Client: The target is an HTH iclR-type domain-containing protein, or possibly one domain of it: MVRKVDQTKINKILEALKKHPEGTYVSQISRETNLAKTTVSYLINTKLKDKIQEIILGEKGLFKILKLKT

The starting binder is a nanobody, numbered sequentially along its chain: QVQLVESGGGLVQAGGSLRLSCAVSGRTSSIEVMGWFRQAPGKEREFVATILWSDGITLYADSVKGRFTISRDTAKNMVFLQMNSLKIEDTALYYCAVALRDSSGSSSRIHLPLYWGQGTQVTVSS

Predicted starting complex, target first:
């Protein structure tokens, strides 16, 4: 969009995902990027939706593993 | 099929420590994630900790962070939960769980069921 801050945050999240090709969690991305969990979750579900595979665990979707699509 | 066997539960005073173990047999080459969940009387089962099998990345519930440590032994197909600084509210039946990878999916969302052990009781007294 028009904000450089959004692209910087997106790039940080992408770099964190690249460090973990087998997967990671929102909380790990948050720690590595120093971004709030809510910011990470928002960008993953909006700006990065097409680049991410979600692995959902459990019958009710207890939690998610995130990794870049190959 | 897959079997999970938990051990290490017991009675402990508040402030004490316990170490839980879980051994997985069957389909162990497919392990994606292992973890620990717990259920106190009258409450829903809740997440405690998980560990990604391939690289050891961990996730903890906020209520246990800094006190509990999950770890794995990939050679023995075991997962452990070191519980320190135990509180009365940690009293629960603790379950080991495993998620097995069935295929490398190309889709954006994959659901993996969890397989559960029988549980091991942890009771923390004052």
């Amino acid at each position: 969009m028009v904000r450089k801050v959004d692209q910087t945050k997106i790039n940080k999240i992408l770099e964190a995902l690249k460090k973990h090709p087998e997967g990671t969690y929102v909380s790990q991305i948050s720690r590595e990027t120093n971004l709030a969990k809510t910011t990470v979750s928002y960008l993953i579900n909006t700006k990065l939706k097409d680049k991410i595979q979600e692995i959902i665990l459990g019958e009710k979707g207890l939690f998610k593993i995130l990794k870049l699509k190959t | 099929q897959v079997q999970l066997v938990e051990s290490g539960g017991g009675l402990v005073q508040a402030g004490g420590s316990l170490r839980l173990s879980c051994a997985v047999s069957g389909r162990t080459s497919s392990i994606e994630v292992m973890g620990w969940f717990r259920q106190a009387p009258g409450k829903e089962r809740e997440f405690v900790a998980t560990i990604l099998w391939s690289d050891g990345i961990t996730l903890y519930a906020d209520s246990v962070k800094g006190r509990f440590t999950i770890s794995r032994d990939t050679a023995k197909n075991m997962v452990f939960l070191q519980m320190n600084s135990l509180k009365i509210e940690d009293t629960a039946l603790y379950y080991c769980a495993v998620a097995l990878r069935d295929s490398s999916g190309s889709s954006s969302r994959i659901h993996l069921p969890l397989y559960w052990g029988q549980g091991t009781q942890v009771t923390v007294s004052s």

Where do they meet?

Consultant: The binder's CDR3 runs along the target strand containing Q53 to L57, pairing backbone to backbone. CDR2 covers the target's H20, E22, Y25 and Q28, while CDR1 and the framework reach its L57, F63 and I65. Every structure and binding effect here is computed, not measured.

Client: The first trial combines V33K, I51L, G105A and L114A. V33 rests against the target's L57 and I65, I51 grazes its Y25, G105 makes a backbone hydrogen bond to its Q53, and L114 touches its G58. Do these substitutions cost us binding?

Consultant: Yes, the predicted loss is large, and the variant has no reliable pose. A charged lysine on a hydrophobic patch is a plausible cause, but no substitution can be blamed individually. The starting design remains the parent.

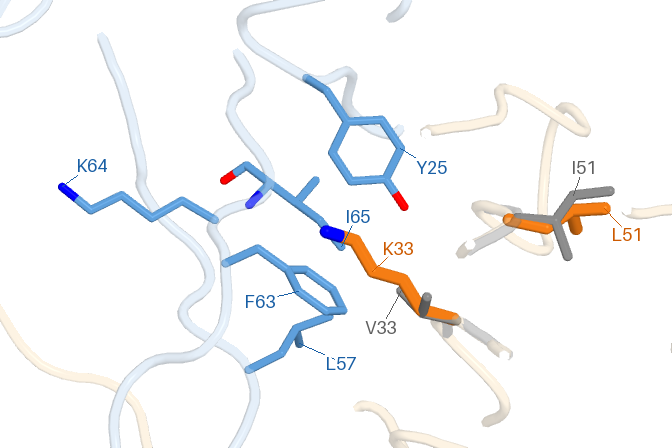
V33K and I51L overlaid on the parent's pose near target Y25, L57, F63, K64 and I65, with old side chains gray, new ones orange and target residues blue. Dashes in these pictures mark polar contacts in a single prediction; some don't hold up in repeat predictions, and the text doesn't count them.

Client: T58 in CDR2 only brushes the target's Y25 and Q28. Is T58V bad news?

Consultant: No, the prediction is neutral. Valine still skims Y25, so the threonine hydroxyl probably contributes little. The parent stays.

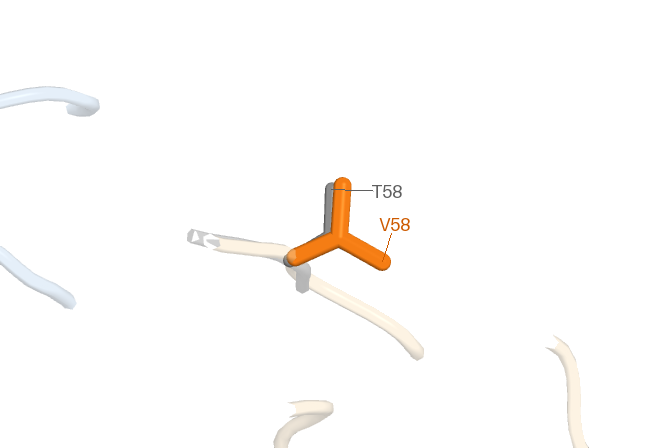
T58V, with no target residue near enough to draw.

Client: E32 in CDR1 hardly reaches the target's E22, I55 and I65. Which way does affinity move with E32Y?

Consultant: Sharply upward, in the prediction. Tyrosine packs against all three and hydrogen bonds to the backbone of E22. Its ring likely suits the two isoleucines better than a carboxylate does, and the swap removes a negative charge near E22. This becomes the parent.

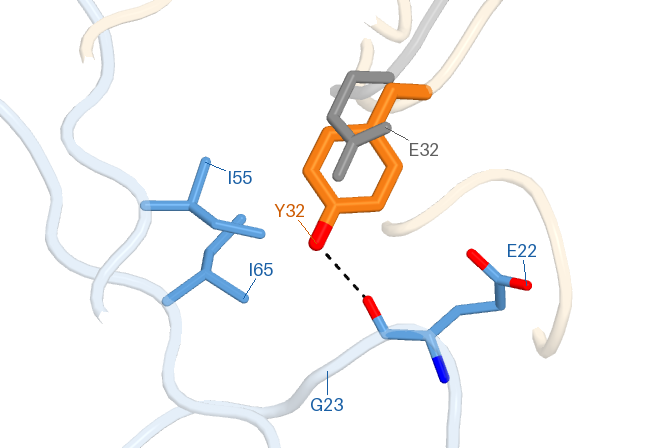
E32Y beside target E22, G23, I55 and I65.

Client: S107 in CDR3 has a backbone hydrogen bond with the target's Q53. Is S107E likely to hurt the interaction?

Consultant: No, predicted binding stays about the same. Glutamate keeps that bond and finds no new partner, so we retain serine.

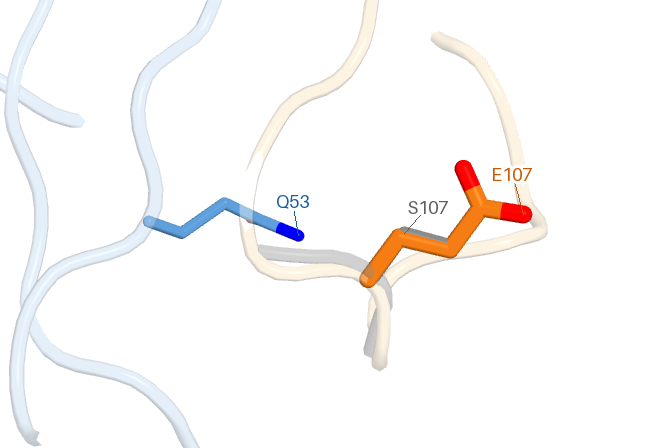
S107E beside target Q53.

Client: Tell me whether the shorter acid, S107D, raises, lowers or preserves binding at that Q53 contact.

Consultant: It preserves predicted binding. The same bond forms, apparently regardless of the acid's length. The parent is unchanged.

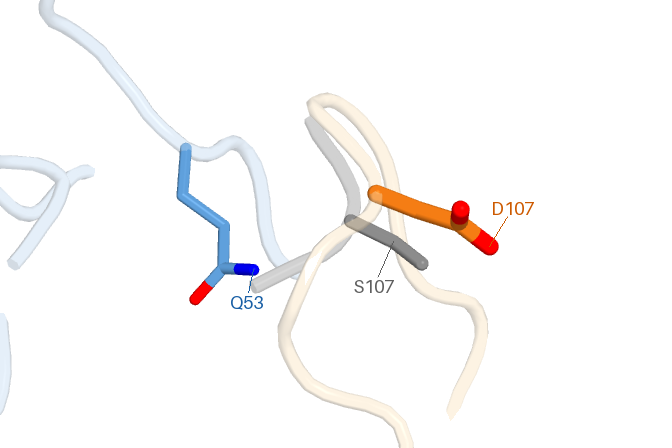
S107D with target Q53.

Client: With a ring in place of that serine, S107Y, is binding lower or higher?

Consultant: Neither; it is modelled as essentially the same. The bond to Q53 persists, and the binder's I110 picks up the target's I55, but the ring itself gains no contact. Serine stays.

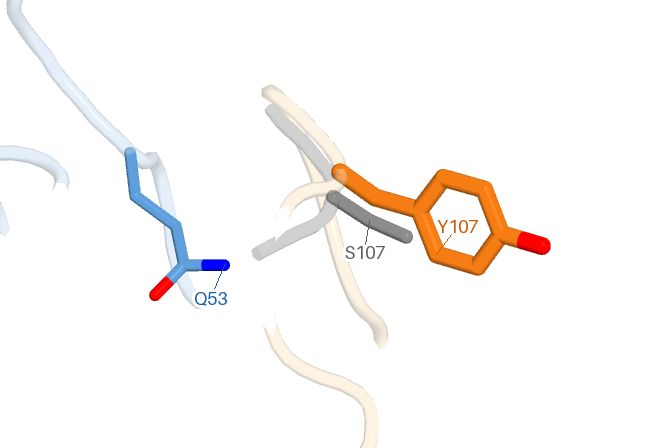
S107Y near target Q53.

Client: H111 in CDR3 leans on the target's I56. Does H111Y cost us anything?

Consultant: No, predicted binding holds. Tyrosine leans on I56 too, suggesting that either ring covers it adequately. We keep histidine.

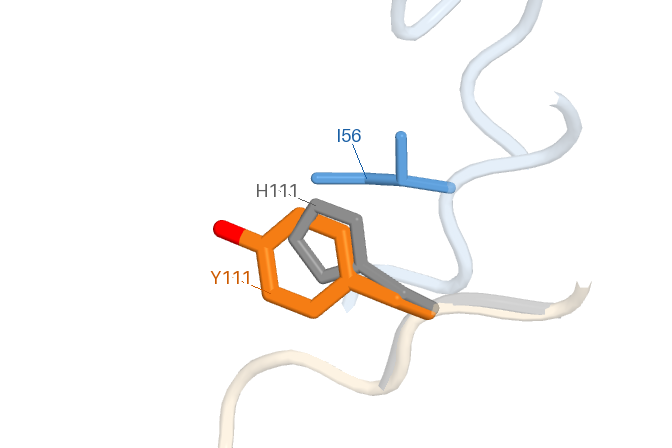
H111Y against target I56.

Client: S108 in CDR3 pairs with the backbone of the target's E54 and hydrogen bonds to its K69. Is S108H bad news?

Consultant: No, it is neutral in the prediction. Histidine keeps the pairing and loses K69, but packs against E54 and hydrogen bonds to the target's I52 backbone. The exchange may simply balance out, and it is not carried forward.

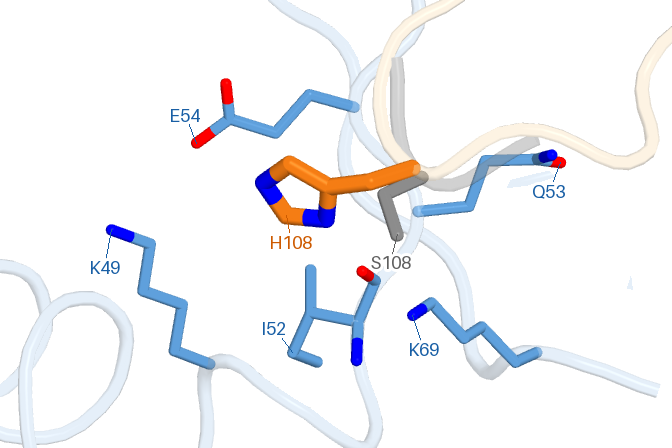
S108H among target K49, I52, Q53, E54 and K69.

Client: I110 in CDR3 touches the target's Q53 and pairs with the backbone of its E54 and I56. Where does affinity go with I110H?

Consultant: The computed affinity stays about level. Histidine gives up the Q53 contact but keeps the pairing, which probably matters more. Isoleucine remains.

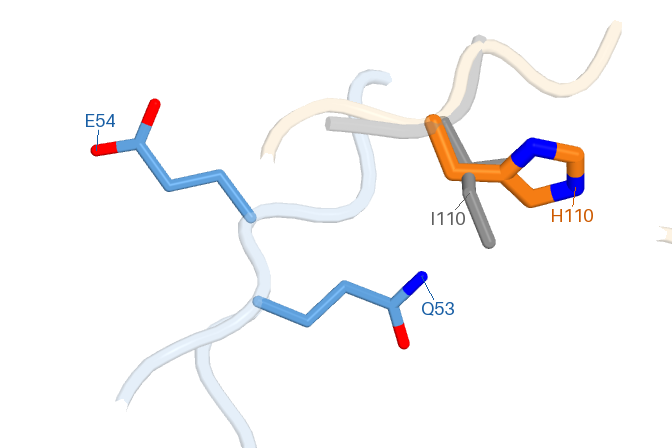
I110H beside target Q53 and E54.

Client: R109 in CDR3 forms a salt bridge with the target's E54 and lies against its I56. Would R109V hurt?

Consultant: No, the interaction is predicted to stay much the same. The bridge disappears, while valine still contacts I56. Surface salt bridges often yield little because water competes for the charges, and valine suits a strand; either could explain it. The parent stands.

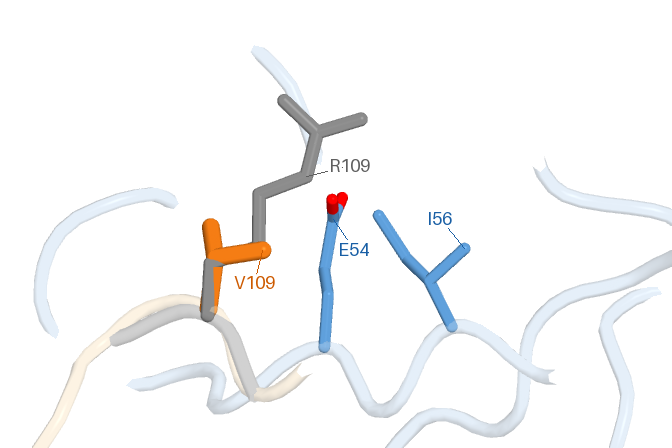
R109V with target E54 and I56.

Client: Back at S107 and its bond to the target's Q53, does S107N raise, lower or preserve binding?

Consultant: The prediction says it preserves it. Asparagine holds the bond like every other residue tried here, as fits a contact made through the main chain. We keep serine.

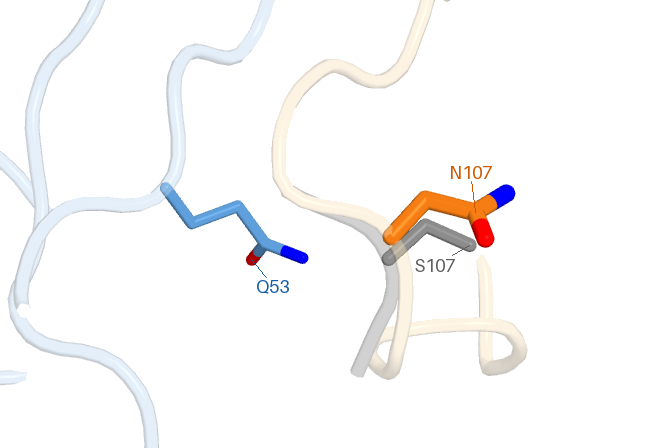
S107N next to target Q53.

Client: The binder's I57, in CDR2, sits against the target's H20, Y25 and Q28. Is binding lower or higher after I57L?

Consultant: Predicted binding is higher. Leucine keeps those contacts and adds the target's T24, while the binder's L52 regains a contact with the target's G23. Leucine branches farther from the backbone, which likely fits this surface better. This is the new parent.

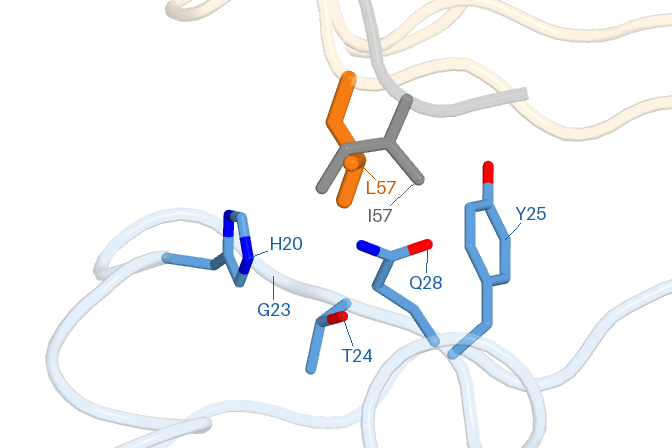
I57L among target H20, G23, T24, Y25 and Q28.

Client: Now take S54R in CDR2 with G105S, S106N and L114R in CDR3. S54 touches the target's E22, G105 has its backbone bond to Q53, S106 grazes Q53, and L114 meets G58. Does this set cost us binding?

Consultant: No, it gains predicted binding. R54 lies against E22, which the binder's L52 and D55 now touch as well. S105 and N106 only brush Q53, and R114 contacts the target's L57 instead of G58. Closer packing around E22 may help, as may a positive charge there, but no substitution is tested alone. All four enter the parent.

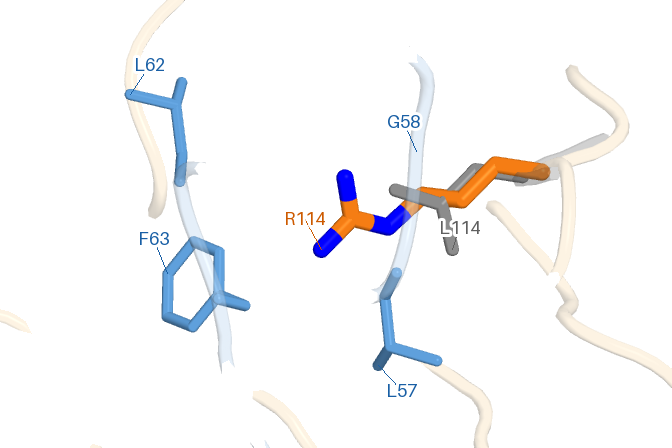
L114R near target L57, G58, L62 and F63.

Client: L59 in CDR2 packs against the target's Y25 and F63. Is L59A bad news?

Consultant: Yes, predicted binding suffers. Alanine still touches both rings, and the binder's R54 even gains a salt bridge to the target's E22, so the contacts alone don't explain it. A methyl group probably covers less aromatic surface than leucine does. We keep L59.

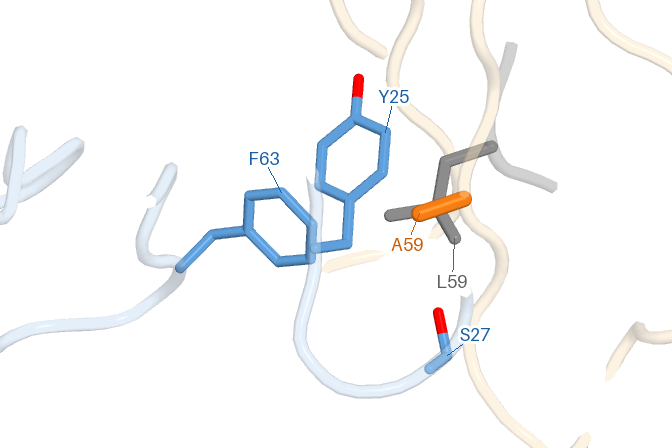
L59A beside target Y25, S27 and F63.

Client: S105 just skims the target's Q53. Which way does affinity move with S105H?

Consultant: It stays put in the prediction. Histidine makes no lasting target contact, suggesting that this side chain has little to do at the interface. The parent is unchanged.

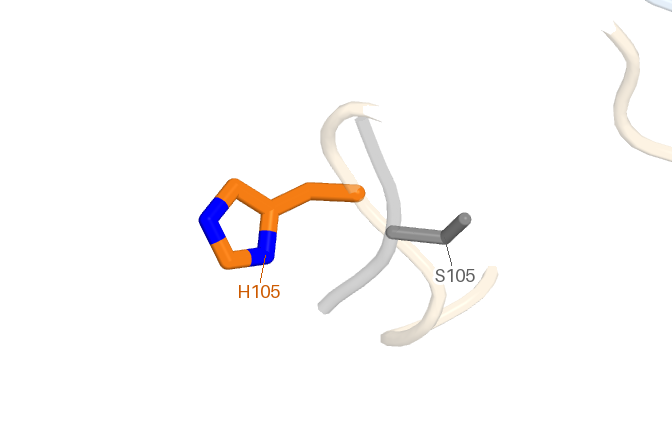
S105H, with no target residue within drawing range.

Client: Consider D55N, S105T, I110K and L112F together. D55 touches the target's E22, and S105 grazes its Q53. I110 touches Q53 and pairs with E54 and I56. L112, in CDR3, packs against the target's I55 and L57 and pairs with its I56 and G58. Are they likely to hurt?

Consultant: Yes, a large loss is predicted. N55 trades E22 for a hydrogen bond to the target's G23 backbone, T105 still grazes Q53, and K110 keeps its pairing but leaves Q53. F112 retains L57 and the I56 bond, but loses I55 and the G58 bond. The bulkier ring may disturb the end of the paired strand, though the other substitutions could share the blame. None is kept.

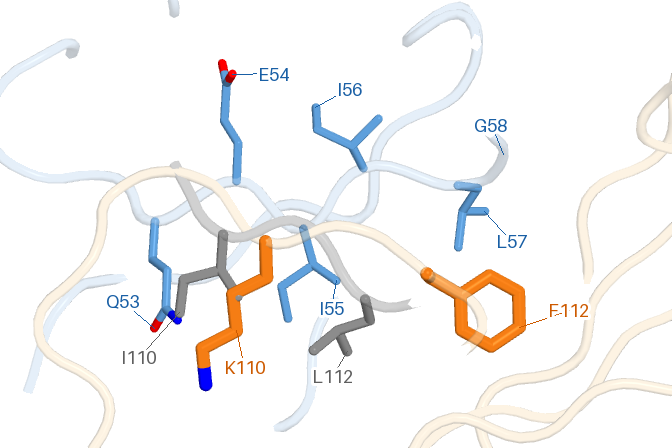
L112F and I110K along target Q53, E54, I55, I56, L57 and G58.

Client: The binder's L57 contacts the target's H20, T24, Y25 and Q28. Does the reversal, L57I, raise, lower or preserve binding?

Consultant: It lowers predicted binding. Isoleucine loses T24 and Q28, and a new salt bridge from the binder's R54 to the target's E22 does not compensate. Leucine is favored in both comparisons, which supports shape as the reason. It stays.

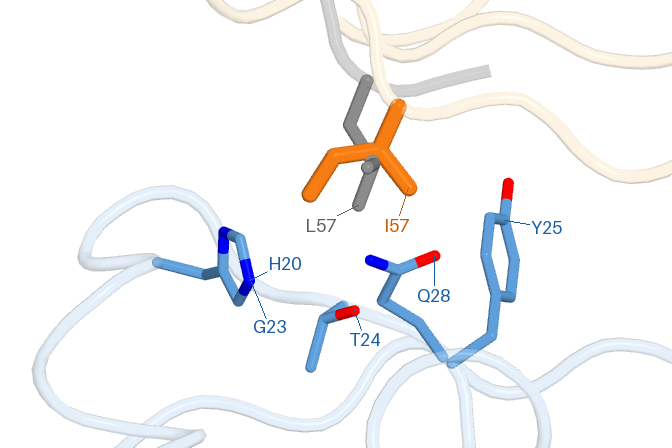
L57I among target H20, G23, T24, Y25 and Q28.

Client: Which design comes out best overall?

Consultant: The one carrying E32Y, S54R, I57L, G105S, S106N and L114R. It has a confidently modelled interface and is predicted to bind far better than the start: QVQLVESGGGLVQAGGSLRLSCAVSGRTSSIYVMGWFRQAPGKEREFVATILWRDGLTLYADSVKGRFTISRDTAKNMVFLQMNSLKIEDTALYYCAVALRDSSSNSSRIHLPRYWGQGTQVTVSS

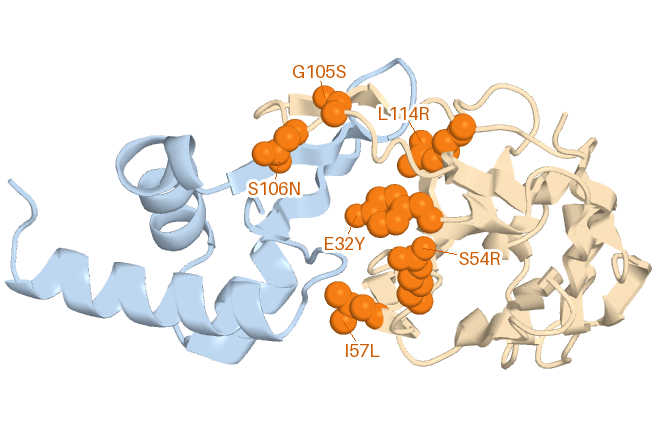
The final complex, with the target pale blue, the binder pale orange and side chains that differ from the start as orange spheres.

Client: So what does this target want from a binder?

Consultant: The predictions favor backbone pairing combined with well-fitted hydrophobic side chains. Binder residues 108, 110 and 112 pair with the target's E54, I56 and G58. Positions 105 and 107 to 111 tolerate the single substitutions tried, without a clear gain.

Side chains matter more in CDR1 and CDR2. At 32, the predictions favor tyrosine, covering the target's I55 and I65 and bonding to its E22 backbone. They favor leucine at 57, against the target's H20, T24, Y25 and Q28, and at 59, against its Y25 and F63. The best design also surrounds the target's E22 with R54 and a salt bridge from R101, though their separate value is unknown.

Avoid glutamate at 32, isoleucine at 57 and alanine at 59. Be wary of lysine at 33 and phenylalanine at 112, although each appears only within a group of substitutions predicted to weaken binding greatly.